# An antibody Fv against a HEAT repeat protein

The target is a HEAT repeat domain-containing protein from Desulfobacterales: MHRTTKNDPFGNLMDWGPVLDILGELADDGKLTKYQPGLIRILRYKGNWQLREEALKRVGEVQEPSDELILQVIDILDDDNIYYDARILAGNALVQLLKNLPDNYNHEISTAVQKVIDKHRKIPQPRFFKNALEYFHSELRQTPLFMN

The starting binder is an antibody Fv: VH: EVQLQESGPSLVKPSQTLSLTCSVTGDSVTLYFWSWIRKFPGNKLEYMGYIFLRGFTYYHPSLKSRISITRDTSKNQYYLQLNSVTTEDTATYYCARFGFDYWGQGTSVTVSS VL: DIVLTQSPATLSVTPGDSVSLSCRASQSVDDFLHWYQQKSHESPRLLIKYAKTLESGIPSRFSGSGSGTDFTLSINSVETEDFGMYFCQQLEDDPATFGGGTKLEIK

Predicted structure:
């Protein structure tokens, strides 16, 4: 059983009702930035894709995202074994996260993002997902990390 | 949990504009793709278009000159406008979330003088 | 536009029969094809997504198969609630066209 910590208040992810309540409250109160380790743990939890989806809907609201959080969101977008709706939520969250990054942010991350988007634009995808990838590509090229 | 409900006129005169509203609860119209589909007499379905995230739209080419899909995020609604209608636009109109797991109940629209 | 041809147009069966409904695409749509059921006075209901994946809440007697241009919806042991219209839809290219439908009716 996972115990709550200072930066991970969510508890046992198998007990997902309370986890969703805490997630919603923290997000509505604008407090997600302090609980990124907990968000990452939720996003990695393969036992409940609905919980992961709800986290993806809100994770873009984090104002000072860590490299680990951004990479976790990238990993979801990159995973062909995850259904398209969740990957679209990840792409949207990524656009939100990268637009709010400080000027001195890590270029390694921008390379990883570009690589994932370019990869998936070149393989068979349903048209709506291709359109989503084009949208993400366009939005990300407007950020300082991609304009160099 | 996600619910969509169409509203608008059931009768529109030729050459006028058809305007429909889709009211969405349980999810935000700023997430996913939000679509309009219509079913003609004789059970033919036509995908009309969608609005996505920050207002990106797609329209069926045959409708592109007459169609507009817009939204109001504060009301959590999105809209169909179809200009210069003819009797051939008589159909049941559905709003649906793309992925097509959630559909409205449909609204019947007749175009007649 | 990608044309989807459904056959037969009408299929008359007795409850308990097993049936297969065909959808053929005018060009390859990979596995980007959905199946819907629509009963009278109801909105369409998603049954199968991406050719083979059963939607949550849909009975296991429904299954989908195929890829490319030839697709099949199978219903093992038809029940009385299964009668109605069945449509396929491709998502490979815009516009996301629908087939003309197969009516499943009681014999």
């Amino acid at each position: 059983m996972h115990r709550t910590t200072k930066n991970d208040p969510f508890g046992n992810l198998m007990d997902w009702g309370p986890v969703l309540d805490i997630l919603g409250e923290l997000a509505d109160d604008g407090k997600l930035t302090k609980y990124q380790p907990g968000l990452i743990r939720i996003l990695r939890y393969k036992g409940n894709w609905q919980l992961r989806e709800e986290a993806l809907k809100r994770v873009g609201e984090v104002q000072e995202p860590s490299d680990e959080l951004i990479l976790q969101v990238i990993d979801i977008l990159d995973d062909d074994n995850i259904y398209y709706d969740a990957r679209i939520l990840a792409g949207n969250a990524l656009v939100q996260l990268l637009k709010n990054l400080p000027d001195n942010y890590n270029h390694e991350i921008s390379t990883a993002v570009q690589k994932v988007i370019d990869k998936h634009r070149k393989i068979p995808q349903p048209r709506f997902f291709k359109n989503a990838l084009e949208y993400f590509h366009s939005e990300l090229r407007q950020t300082p990390l991609f304009m160099n | 949990e996600v619910q969509l409900q169409e509203s608008g006129p059931s009768l529109v005169k030729p050459s006028q504009t058809l305007s429909l509203t889709c009211s969405v609860t349980g999810d935000s119209v700023t997430l996913y793709f939000w679509s309009w589909i219509r079913k003609f007499p004789g059970n033919k379905l036509e995908y009309m278009g969608y609005i996505f995230l920050r207002g990106f739209t797609y329209y069926h080419p045959s409708l592109k000159s007459r169609i507009s899909i817009t939204r109001d995020t504060s009301k959590n609604q999105y809209y169909l406008q179809l200009n210069s209608v003819t009797t051939e636009d008589t159909a049941t109109y559905y709003c649906a979330r793309f992925g097509f797991d959630y559909w409205g109940q449909g609204t019947s629209v007749t175009v007649s003088s | 536009d990608i044309v989807l041809t459904q056959s037969p147009a009408t299929l008359s069966v007795t409850p308990g029969d097993s049936v297969s409904l065909s959808c053929r695409a005018s060009q390859s749509v990979d596995d980007f094809l959905h199946w819907y059921q629509q009963k009278s006075h109801e909105s369409p209901r998603l049954l199968i997504k991406y050719a083979k994946t059963l939607e949550s809440g849909i009975p296991s007697r429904f299954s989908g198969s195929g890829s490319g241009t030839d697709f099949t919806l199978s219903i093992n042991s038809v029940e009385t609630e299964d009668f109605g219209m069945y449509f396929c839809q491709q998502l490979e290219d815009d516009p996301a066209t629908f087939g003309g439908g197969t009516k499943l009716e009681i014999k």

The site is mostly helical. One side presents target K57, D85 and L89, while a loop at target P124 to P126 leads into a helix bearing R127, F128, N131, Y135 and F136. Binder residues are marked HC (heavy chain) or LC (light chain), and numbering is sequential along each chain. All structures and binding effects here are predicted by a model, and none is an experimental result.

Each mutant is made from, and compared with, the current lead, which is the best design so far.

## The heavy chain's first and second loops

HC Y32->R changes a CDR-H1 tyrosine that rests against target D85 and L89. It is predicted to be strongly deleterious, and the model cannot place the mutant reliably. Arginine might seem a natural partner for an aspartate, but it probably cannot replace the ring's broad packing surface.

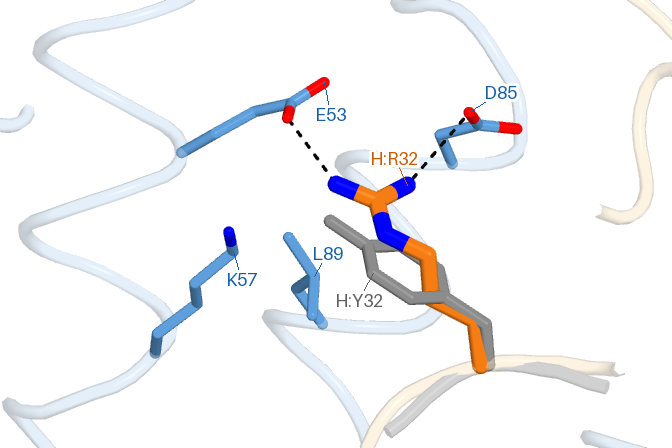
HC Y32->R is shown with target E53, K57, D85 and L89, with the old side chain gray, the new one orange and target residues blue. Here and below, any dashes link polar atoms that lie close in one sampled model; the text counts only contacts that most of the models share.

In CDR-H2, HC L53->F enlarges a leucine lying against target N92 and Y135. The prediction is neutral, so leucine stays. Phenylalanine keeps both contacts and also reaches target I88 and F136, which suggests there is room for a larger hydrophobic group but little reward for it.

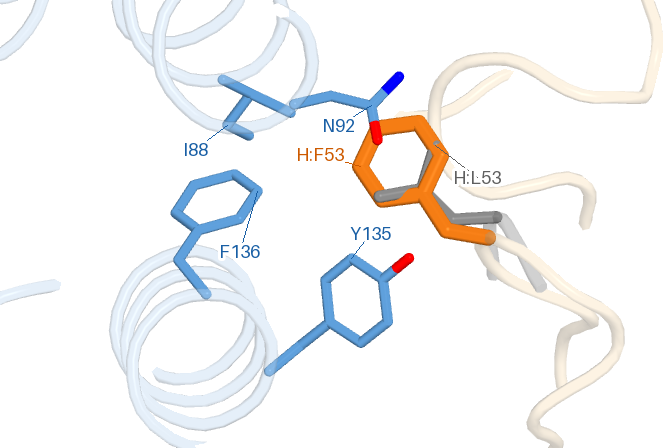
HC L53->F is shown with target I88, N92, Y135 and F136.

## Along the helix from target R127 to F136

LC D94->N removes the charge from a CDR-L3 aspartate that lies against target R127 and hydrogen bonds to target N131. This change is predicted to be neutral and is not kept. Asparagine retains the first contact but loses the hydrogen bond, while HC L53 picks up target F136. Neither the charge nor that bond appears essential.

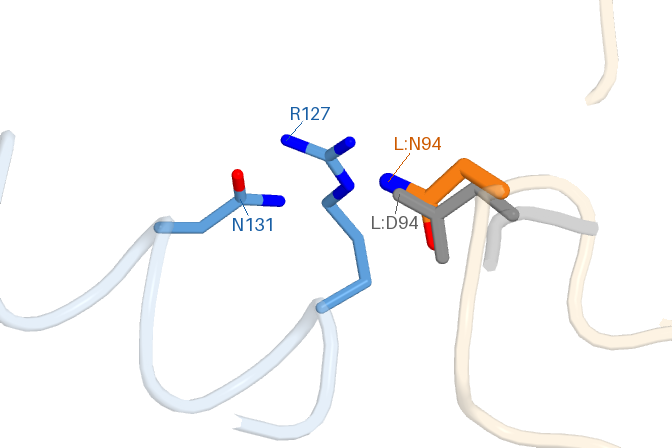
LC D94->N is shown with target R127 and N131.

HC L53->N puts a polar amide in place of the leucine that meets target N92 and Y135. The predicted effect is deleterious, and no dependable binding geometry emerges. Since phenylalanine is tolerated here, hydrophobic character probably matters more than exact size.

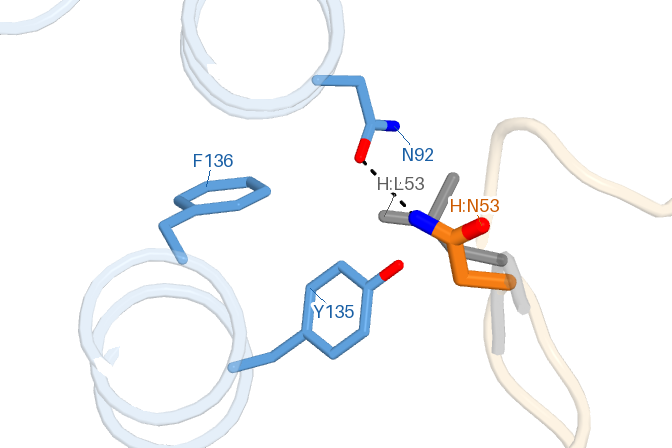
HC L53->N is shown with target N92, Y135 and F136.

LC E92->Y replaces a CDR-L3 glutamate that only grazes target Q125, R127 and K130. The mutant is predicted to be deleterious. Its backbone gains a hydrogen bond to the backbone of target R127, but LC F32 loses contact with target P124. The bulky ring may disturb neighboring packing, so it pays to look beyond the changed residue.

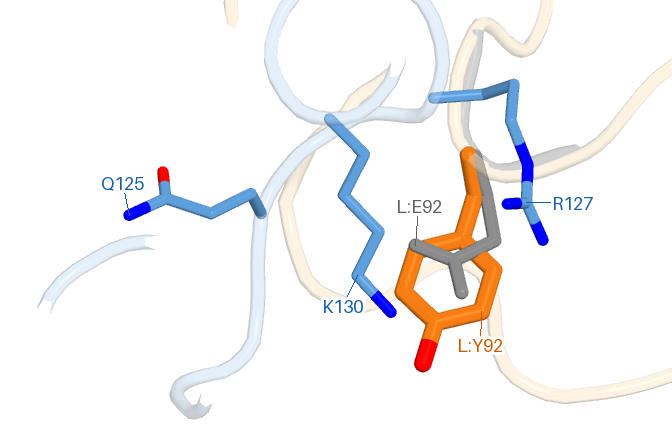
LC E92->Y is shown with target Q125, R127 and K130.

## Across the heavy chain's binding face

HC G99->P changes a CDR-H3 glycine that has no consistent contact with the target. It is predicted to be beneficial, and this mutant becomes the current lead. Proline settles against target F128, a ring also contacted by HC F33, HC F98 and LC L91. The gain plausibly comes from enclosing that ring more fully, and proline's restricted backbone may also steady the loop.

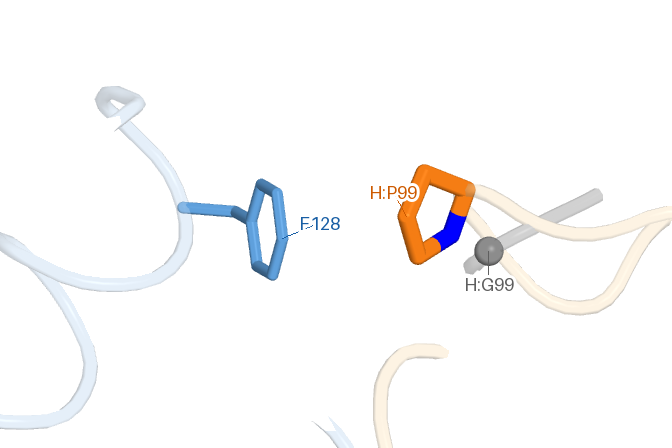
HC G99->P is shown with target F128.

With the proline in place, HC Y32->Q replaces a tyrosine that now touches target K57 as well as D85 and L89. A strongly deleterious effect is predicted, and the bound arrangement becomes uncertain. Glutamine can form hydrogen bonds but, like arginine, lacks the aromatic ring that seems to suit this surface.

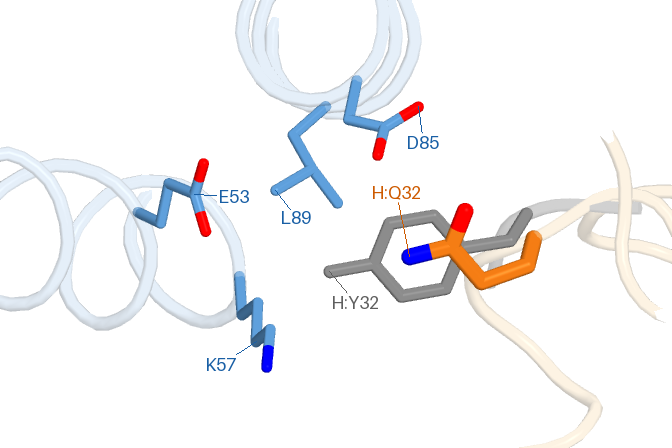
HC Y32->Q is shown with target E53, K57, D85 and L89.

HC Y32->R is now made in the proline-bearing lead, removing the same ring from target K57, D85 and L89. Again the change is predicted to be strongly deleterious, with no trustworthy placement. The altered CDR-H3 apparently cannot make up for losing this tyrosine.

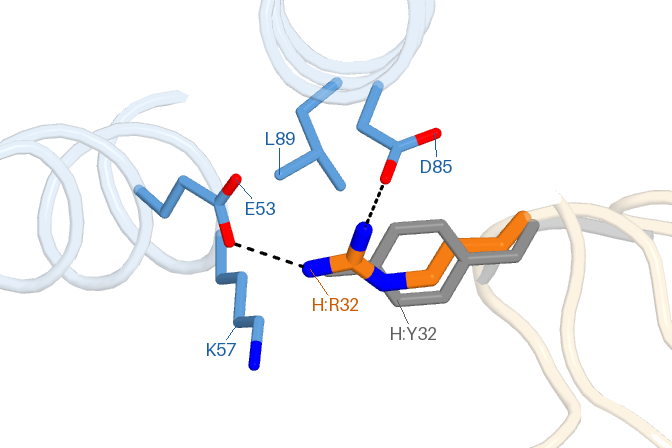
HC Y32->R is shown with target E53, K57, D85 and L89.

HC R54->K exchanges positive side chains in CDR-H2, where the current lead's arginine just brushes target Y135. The change is predicted to be neutral, and arginine remains. Lysine forms a salt bridge with target E139 but also sits near the positive target K99, so attraction and repulsion may roughly cancel.

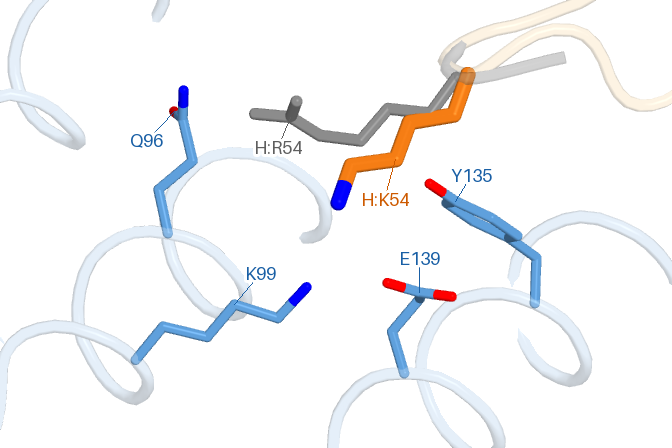
HC R54->K is shown with target Q96, K99, Y135 and E139.

## The light chain around target P124 to R127

LC D93->I substitutes a branched hydrocarbon for the CDR-L3 aspartate that forms a salt bridge with target R127. The prediction is strongly deleterious. The resulting model is too uncertain to show new contacts, but loss of the charge pair is a likely cause. Isoleucine's shape could also contribute, and this mutant cannot separate the two effects.

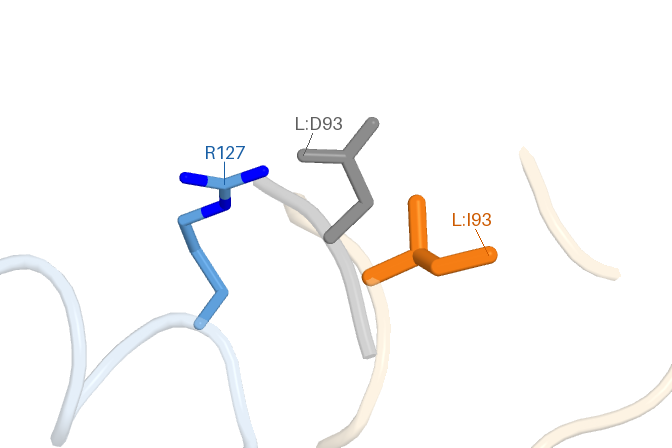
LC D93->I is shown with target R127.

In CDR-L1, LC D30->Y changes an aspartate that makes only glancing contact with target P124. This is predicted to be beneficial, and it joins HC G99->P in the current lead. Tyrosine lies against target P124. Aromatic faces often pair well with proline rings, so the change probably turns a marginal contact into useful packing.

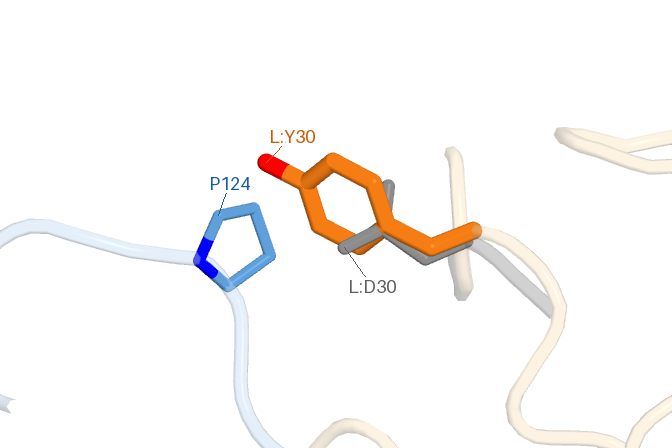
LC D30->Y is shown with target P124.

Nearby, LC F32->V shrinks a phenylalanine that spans target P124, Q125 and P126. The change is predicted to be deleterious. Valine reaches only target P126, and other contacts disappear: LC Y30 with target P124, HC P99 with target F128, and HC F100 with target D85. A new backbone hydrogen bond between LC E92 and target R127 does not compensate. The large ring may help seat both chains.

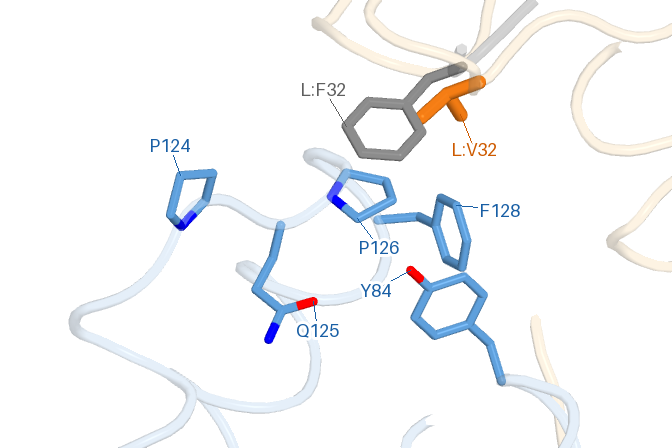
LC F32->V is shown with target Y84, P124, Q125, P126 and F128.

LC E92->K reverses the charge of the glutamate that skims target Q125, R127 and K130. Its predicted effect is neutral, leaving the current lead unchanged. Lysine makes the backbone hydrogen bond to target R127, while HC D101 comes close to the similarly negative target D85. The glutamate's charge seems to contribute little despite its positive neighbors.

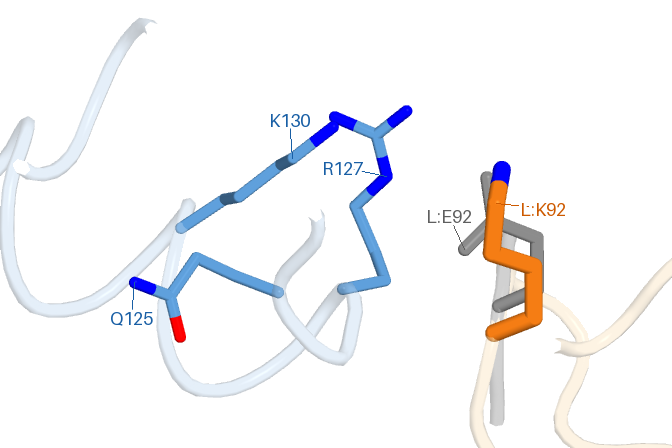
LC E92->K is shown with target Q125, R127 and K130.

LC E92->R replaces the same glutamate, at the fringe of target Q125, R127 and K130, with arginine. This too is predicted to be neutral and is not kept. The backbone bond to target R127 appears with tyrosine, lysine and arginine alike, never with a net gain. Flexible, charged side chains may fit more easily than a ring, although tyrosine is tested only in an earlier lead.

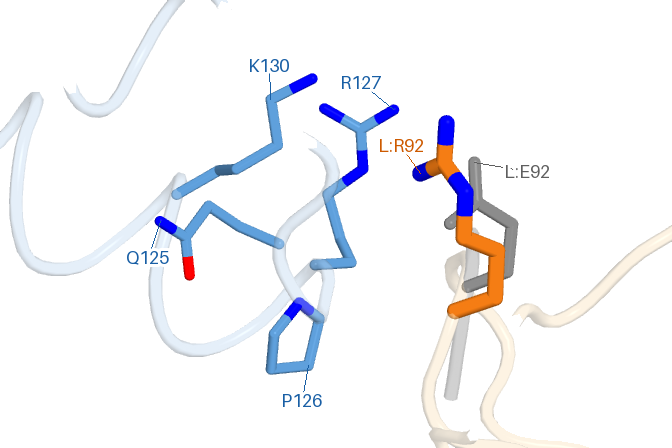
LC E92->R is shown with target Q125, P126, R127 and K130.

## The whole interface

The best design carries HC G99->P and LC D30->Y: VH: EVQLQESGPSLVKPSQTLSLTCSVTGDSVTLYFWSWIRKFPGNKLEYMGYIFLRGFTYYHPSLKSRISITRDTSKNQYYLQLNSVTTEDTATYYCARFPFDYWGQGTSVTVSS VL: DIVLTQSPATLSVTPGDSVSLSCRASQSVYDFLHWYQQKSHESPRLLIKYAKTLESGIPSRFSGSGSGTDFTLSINSVETEDFGMYFCQQLEDDPATFGGGTKLEIK

Together, these changes are predicted to be strongly beneficial relative to the start, and the modelled interface is moderately confident.

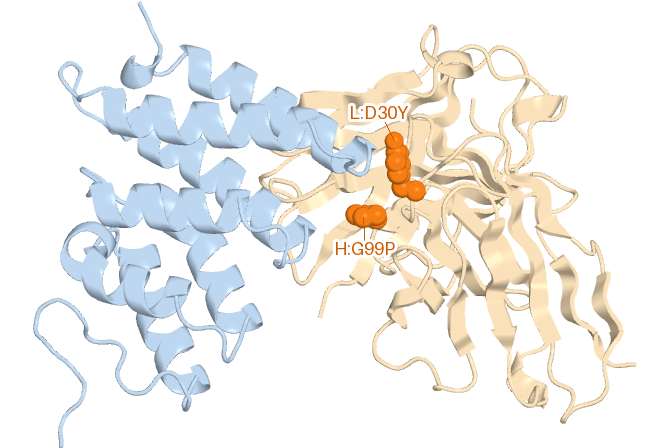
The final complex is shown with the target pale blue, the binder pale orange, and HC P99 and LC Y30 as orange spheres.

The predictions favor a binder that surrounds target F128 with nonpolar side chains, including proline at HC 99, and covers target P124 to P126 with aromatic rings at LC 30 and LC 32. They also favor tyrosine at HC 32 against target K57, D85 and L89, a hydrophobic residue at HC 53 beside target Y135, and aspartate at LC 93 paired with target R127.

There is some latitude elsewhere: HC 54 accepts lysine, LC 94 accepts asparagine, and LC 92 accepts either charge. The predictions argue against trading the HC 32 ring for a flexible polar chain, putting a small polar residue at HC 53, shrinking LC 32, making LC 93 hydrophobic, or placing tyrosine at LC 92.